# A minibinder for an Alcanivorax DUF2505 domain-containing protein

Target sequence: MILAVQRLLGCQPGNDTVGSTTLISPSSGRAGVHMSGSSPQTTQASLMSGITGQCLLREPFMQFTESNRYPFPAHAVVQVFGNKDYFIKKYTGAGATNIQVLEEQHNGSKTRIAVSRHVDIDIDVPAFARKFVPDTITVVQVDSWDQTTLRGHLDIQFKGMPAVVKCDMTLTDEDGRCVLNLNFSVNINVPLIGDKLAKVLGADLKKKFERDSHQAQEVMAEFVQRYL

Starting binder: MKKLTEEEKEKLKKKLEKKFEKYGFTEEEEEIHFELFVIGMSKIKPDKFTDEILDELLKMLKKSGNPVLSSLLVYFILKKIAKEE

Computed backbone of the complex, before any changes:
Amino acid sequence: MILAVQRLLGCQPGNDTVGSTTLISPSSGRAGVHMSGSSPQTTQASLMSGITGQCLLREPFMQFTESNRYPFPAHAVVQVFGNKDYFIKKYTGAGATNIQVLEEQHNGSKTRIAVSRHVDIDIDVPAFARKFVPDTITVVQVDSWDQTTLRGHLDIQFKGMPAVVKCDMTLTDEDGRCVLNLNFSVNINVPLIGDKLAKVLGADLKKKFERDSHQAQEVMAEFVQRYL
Amino acid sequence: MKKLTEEEKEKLKKKLEKKFEKYGFTEEEEEIHFELFVIGMSKIKPDKFTDEILDELLKMLKKSGNPVLSSLLVYFILKKIAKEE
Repeated sequence: MILAVQRLLGCQPGNDTVGSTTLISPSSGRAGVHMSGSSPQTTQASLMSGITGQCLLREPFMQFTESNRYPFPAHAVVQVFGNKDYFIKKYTGAGATNIQVLEEQHNGSKTRIAVSRHVDIDIDVPAFARKFVPDTITVVQVDSWDQTTLRGHLDIQFKGMPAVVKCDMTLTDEDGRCVLNLNFSVNINVPLIGDKLAKVLGADLKKKFERDSHQAQEVMAEFVQRYL
Repeated sequence: MKKLTEEEKEKLKKKLEKKFEKYGFTEEEEEIHFELFVIGMSKIKPDKFTDEILDELLKMLKKSGNPVLSSLLVYFILKKIAKEE
């Protein structure tokens, strides 16, 4: 899911045929299709957009849930999520550049890792507009876990873009295996169209989640060996 | 800049419907693009918001394959054009 969000906003080669790109992102695949997110009620979105400018990131929004299964115990998996090198490998494999670890904190059972990365804008921008559009988007993601409670949270910010992705995470044991449960929220703070854009983003993330799961398993399997 | 009247919005809507049919957008895409260009038209002087710019941005939106990113980029491009004068 996290890789799919990055790839959706920056790594998609949309220069020629849209259909072939969306059909064949197999190497970047982490698309999941599960619950359609609950849309906020229209009344709520209307009321909040007019009076709470700083709350526009919470309205309009799109929520959806996903899950990943790992063939490893939760106690080992959660330690991988506290390892900065796991994130570096994962983001490098997704095609990100200029990867920088901004924070790494280990306080008892709690971990917090903040990583900045550049993701290419692969959009054929008209000549008159090229001066307004940078070559890359800076993406900052902060992952926090409590390795005792197996609860986590992540924030993804796209610098210069009015989009924020948040996810509440839980990791549960299943007889030597585990399930990562993800509750995403997407907020796009653009007047009039932010709710519609968040719904499109959420739907596309669901489609790509299933395709991405195999790569997530490979990187996890590499790193988890040290904690088994 | 003055907010668009309902008559101005309807005129823009009719122009865009012809262009949307030409490019083959879905109904959901058309709703997003219409609102983007309402925003642009409300903030940009008429002599700077030309049909040529509109066509170039629609081509970008259609070819992109990334509707969220391309829509956000159009939004920022329109804001930048509005700020130039």

The site on this DUF2505 protein is largely hydrophobic. It includes loops around Ile123, Met161 and Ile193, and helical stretches around Phe128 and Leu197. Binder helices 2, 3 and 4 face it.

All structures and effects here are computed, and none is confirmed by experiment. Each mutant is compared with the template, the best design so far.

## Helix 4 and its neighbors

Problem: What do S70L and E84W, both in helix 4, do?

Solution: Predicted affinity falls sharply. Leu70 rests against target Ile123, which serine only grazes. Trp84, however, gives up glutamate's salt bridge to target Lys131 and its contact with Phe132, which binder Ile81 also leaves. These losses probably outweigh the gain.

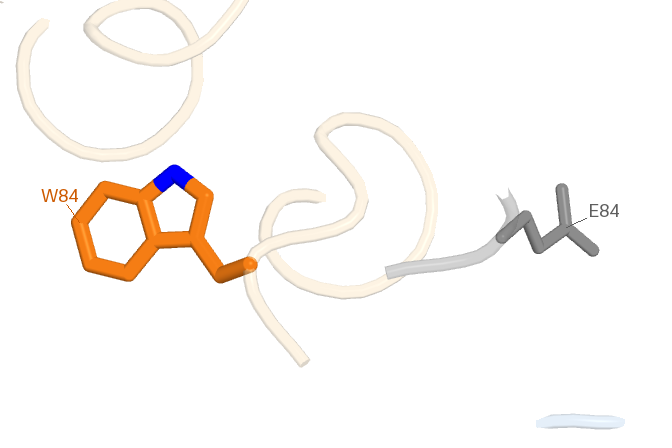
E84W, with no target residue near enough to draw; close-ups show old side chains in gray, new ones in orange and target residues in blue. The close-ups each come from a single predicted structure, whose polar contacts are dashed; the discussion ignores those that don't recur across predictions.

Problem: How does the loop mutation N66D fare with L72F in helix 4?

Solution: The mutant is predicted to bind worse. Position 66 remains peripheral. Phe72 keeps target Met161 and Pro162 but trades Leu197 for Ala163 and Ile188. The binder shifts, and its Ile32 and Ser71 also lose Leu197, suggesting that the ring fits awkwardly.

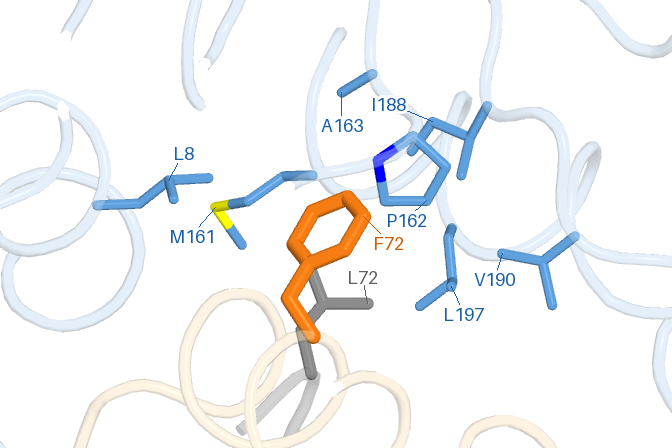
L72F among target Met161, Pro162, Ala163, Ile188 and Leu197.

Problem: What about E31Q in helix 2 with V68M in helix 4?

Solution: This pair underperforms in silico. Gln31 loses the salt bridge to target Lys196, though binder Glu35 takes it over. Met68 keeps target Leu201 but exchanges Val200 for Ile188, while binder Ser71 and Leu72 leave Leu197. The longer side chain may disturb nearby packing.

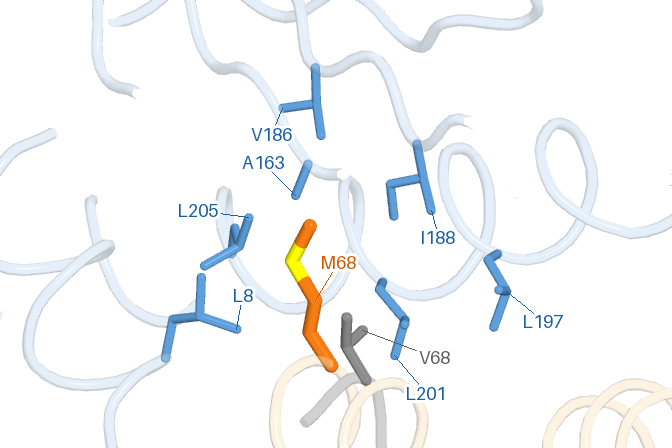
V68M near target Ile188, Leu197 and Leu201.

Problem: What happens when L72F is paired with I77L?

Solution: The pair is predicted to destabilize the complex greatly. In the template, Leu72 meets target Met161, Pro162 and Leu197, and Ile77 meets Ala129 and Val133. The mutant cannot be placed reliably, so its contacts offer no explanation.

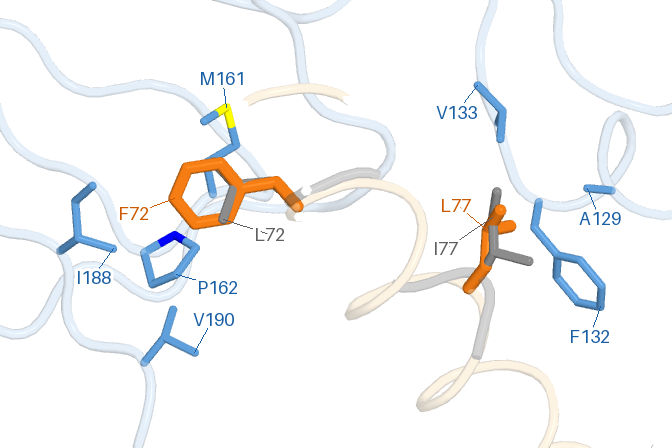
L72F and I77L with target Ala129, Val133, Met161 and Pro162.

Problem: How do E35K in helix 2 and L72E affect the complex?

Solution: Predicted affinity drops steeply. Lys35 touches target Ile193, as glutamate does. Glu72 keeps Met161 and Pro162 and swaps Leu197 for Met1 and Ile188. Placing a carboxylate among these nonpolar target residues is the likely cost.

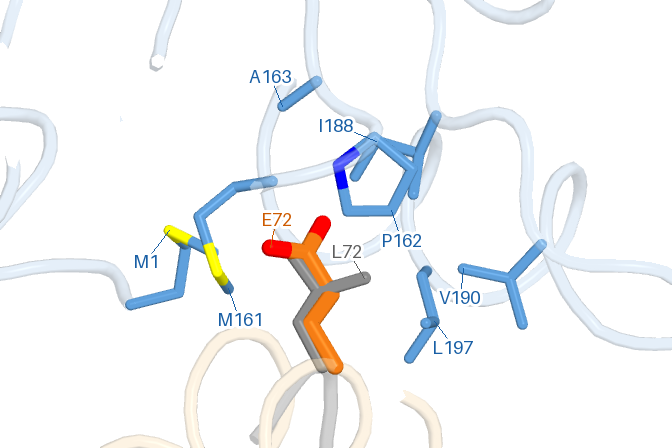
L72E beside target Met1, Met161, Pro162 and Ile188.

## Helix 3 and the Phe128 patch

Problem: What follows from E56F and L57A in helix 3?

Solution: The mutant is predicted to bind far worse, and its pose is uncertain. Both original residues lie against target Phe128, with Glu56 also reaching Pro126. Alanine would offer that ring much less surface than leucine does.

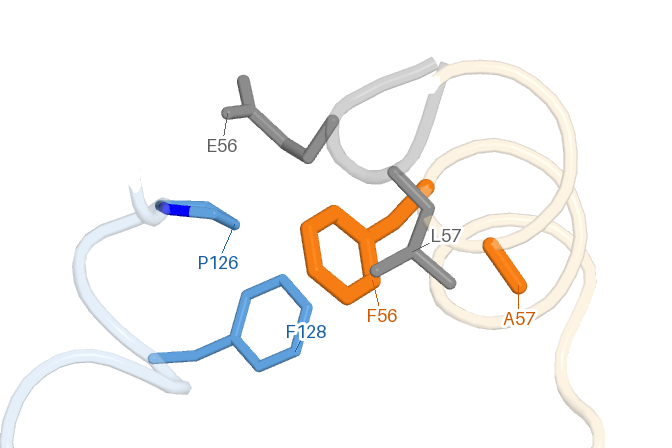
E56F and L57A with target Pro126 and Phe128.

Problem: What does E56L do together with L72D?

Solution: It underperforms badly in silico, with no dependable pose. Aspartate brings charge to the position facing target Met161 and Pro162, a plausible penalty, although losing Glu56 beside Pro126 and Phe128 may also matter.

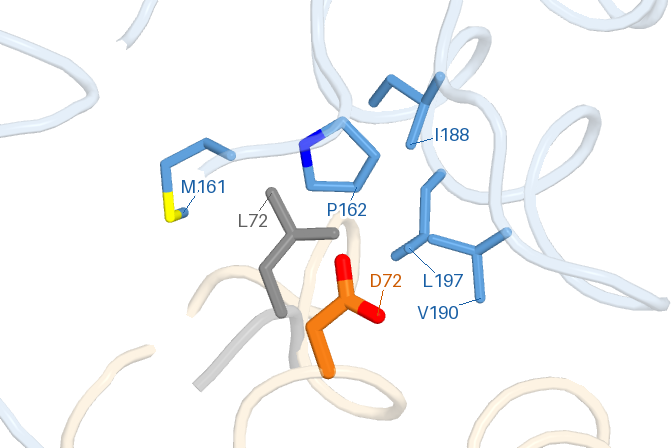
L72D, overlaid on the template's pose, near target Met161, Pro162 and Leu197.

Problem: And E56L with the loop mutation N66W?

Solution: Predicted affinity again falls a long way. Asn66 only brushes target Ile123, and no trustworthy pose shows what the bulky tryptophan does instead. Either mutation could be responsible.

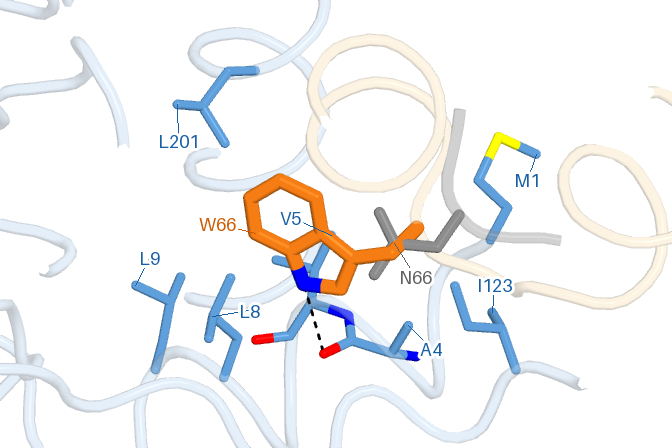
N66W near target Leu8, Leu9, Ile123 and Leu201.

Problem: How does E56M perform with I32W in helix 2?

Solution: The mutant is predicted to bind worse. Met56 preserves the contacts with target Pro126 and Phe128. Trp32 adds Val200 to isoleucine's partners, Lys196 and Leu197, while binder Ser71 loses Leu197. The contacts do not clearly explain the decline.

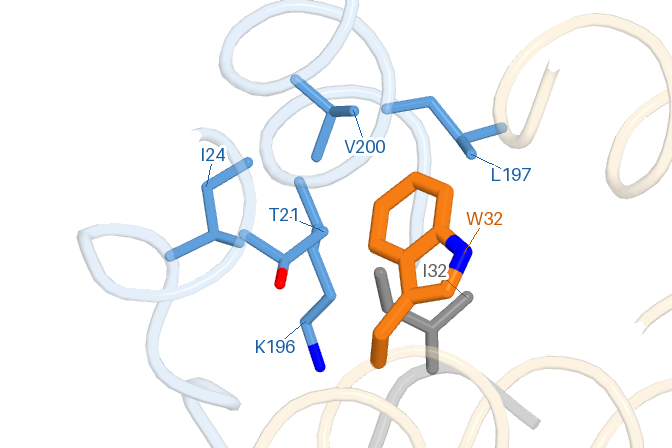
I32W with target Lys196, Leu197 and Val200.

## Helix 2 and the surface around Ile193

Problem: What do E31K and E35G, both in helix 2, do?

Solution: Predicted affinity rises, and this mutant becomes the template. Lys31 lies against target Lys196 in place of the salt bridge, so that bond appears dispensable. Gly35 only skims target Leu192 and Ile193, whereas glutamate leans on Ile193. Binder Val38 gains Leu192, though Leu72 loses Leu197. Removing a charged side chain may let the helix settle against this nonpolar loop, but neither mutation is tested alone.

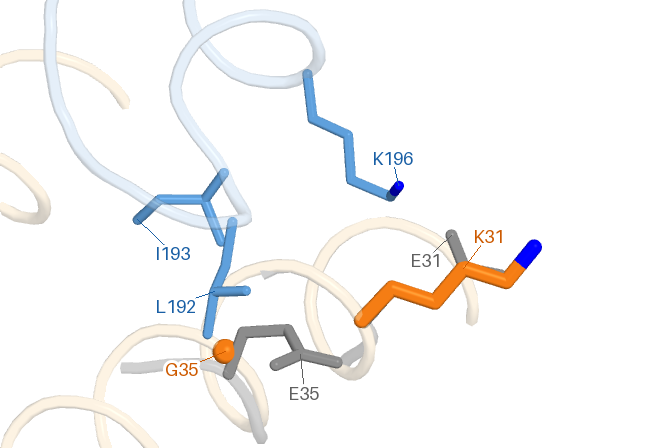
E31K and E35G facing target Leu192, Ile193 and Lys196.

Problem: How does the new template respond to the loop mutation S64P with L72V?

Solution: The pair is predicted to destabilize the complex severely. Pro64 loses serine's faint contact with target Ile123. Val72 keeps Pro162 and adds Met161, but binder Tyr75 leaves Pro162. Proline may constrain the loop, or the shorter, branched valine may suit helix 4 poorly.

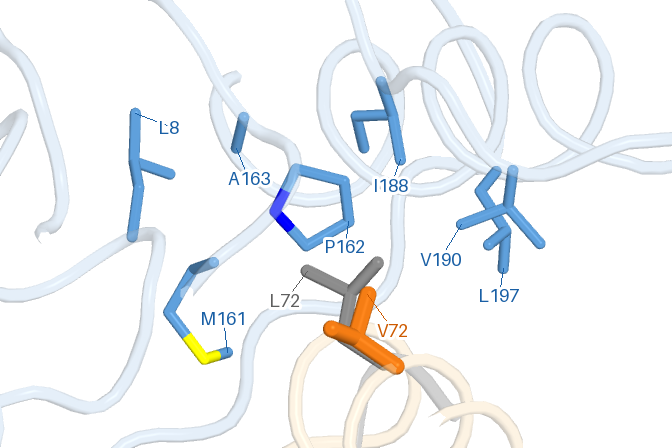
L72V near target Met161, Pro162 and Ile188.

Problem: What is the effect of L36G in helix 2 with L57Y in helix 3?

Solution: Predicted binding is much weaker, and the binder finds no convincing placement. Glycine removes the leucine covering target Ile193, while tyrosine puts a larger, more polar group where Leu57 meets Phe128. Both could spoil hydrophobic packing.

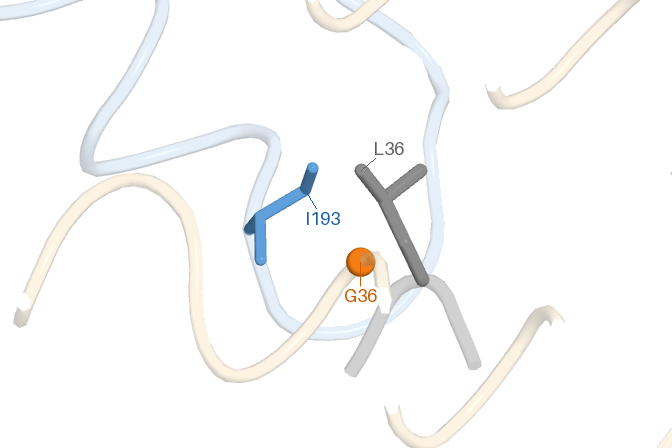
L36G beside target Ile193.

Problem: What if L57Y accompanies Y75W in helix 4?

Solution: The mutant falls far below the template in silico, with an unresolved pose. Tyr75 sits against target Pro162, Val190 and Pro191, where tryptophan may be too large. L57Y, shared with the previous mutant, is equally suspect.

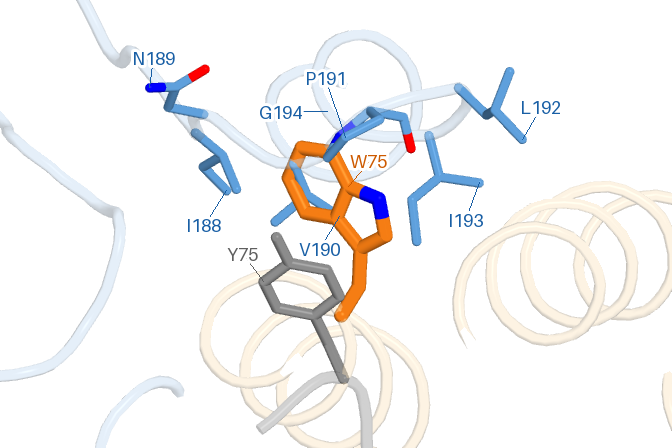
Y75W, overlaid on the template's pose, near target Val190, Pro191 and Leu192.

Problem: How do I32S and E84W fare together?

Solution: They lower predicted affinity greatly. Ser32 gives up target Lys196 and Leu197 and merely grazes Val200, while Trp84 again abandons Lys131 and Phe132. The pose shifts, and helix 2 loses further contacts with target Pro191, Leu192 and Lys196. The binder seems to loosen at two separate points.

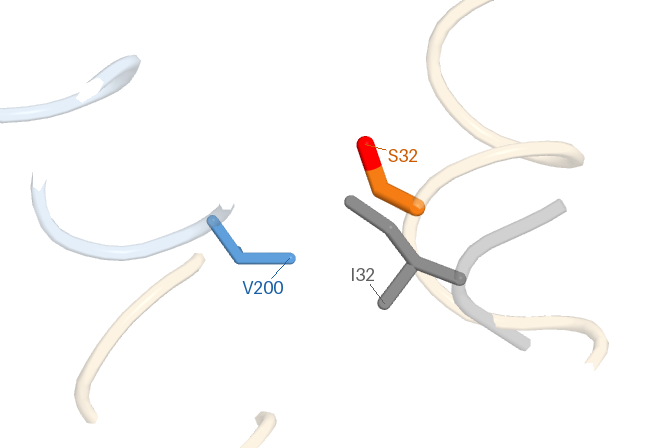
I32S with target Val200.

## Helix 4 and the Phe132 patch

Problem: What do I77Y and K80W do in helix 4?

Solution: The mutant is predicted to bind far worse and has no reliable pose. In the template, Ile77 fits against target Ala129 and Val133, and Lys80 against Phe132. Two large rings may overcrowd this patch.

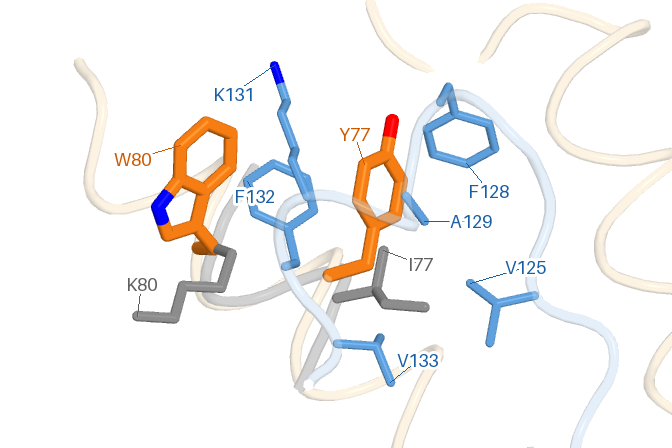
I77Y and K80W, overlaid on the template's pose, near target Ala129, Phe132 and Val133.

Problem: What about F76R and K80G in the same helix?

Solution: They are predicted to stabilize the complex, and both are kept. Phe76 hardly reaches target Phe132 and Gly160, whereas Arg76 hydrogen-bonds to the backbone of both and rests on Pro134. Arginine's long chain and hydrogen-bond donors suit exposed backbone carbonyls. Gly80 largely releases Phe132, but binder Ile77 picks it up, and Leu73 gains target Val133. Glycine may make room, though the two effects cannot be separated.

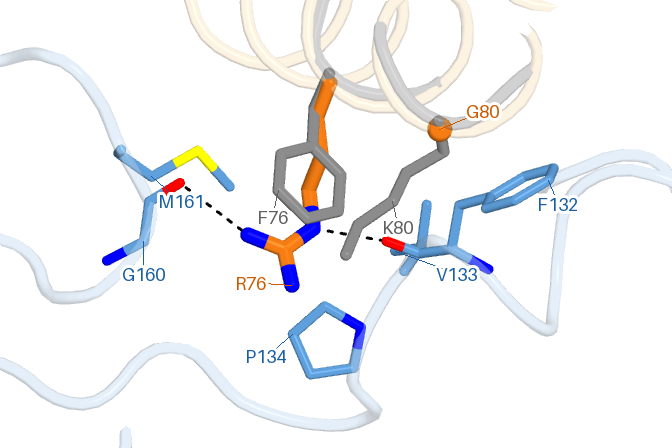
F76R and K80G with target Phe132, Pro134 and Gly160.

## The whole interface

The best design carries E31K, E35G, F76R and K80G. It is predicted to bind far better than the starting binder, and its modelled interface is confident.

Final binder: MKKLTEEEKEKLKKKLEKKFEKYGFTEEEEKIHFGLFVIGMSKIKPDKFTDEILDELLKMLKKSGNPVLSSLLVYRILKGIAKEE

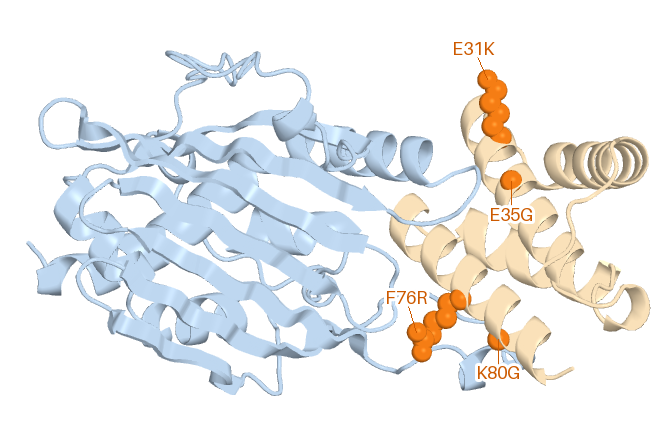
The final complex, with the target pale blue, the binder pale orange and the changed side chains as orange spheres.

Every mutant carries two mutations, so single-position preferences are inferences. The predictions favor a mostly aliphatic binding face. On the binder, Ile32 covers target Lys196 and Leu197, Leu36 covers Ile193, Leu57 covers Phe128, and Val68 covers Val200 and Leu201. Leu72 meets target Met161 and Pro162, Ile77 meets Ala129, Phe132 and Val133, and the Tyr75 ring lies on Pro162, Val190 and Pro191.

Around this core, the predictions favor Arg76 for bonding to the target's backbone, paired with Gly80, and Lys31 paired with Gly35. They also favor keeping Glu84 opposite target Lys131, and Glu56 beside Pro126 and Phe128. They disfavor acidic residues at binder position 72, shrinking the hydrophobic side chains at 32, 36, 57 or 72, and adding bulk through aromatic rings: every mutant that introduces phenylalanine, tyrosine or tryptophan underperforms in silico.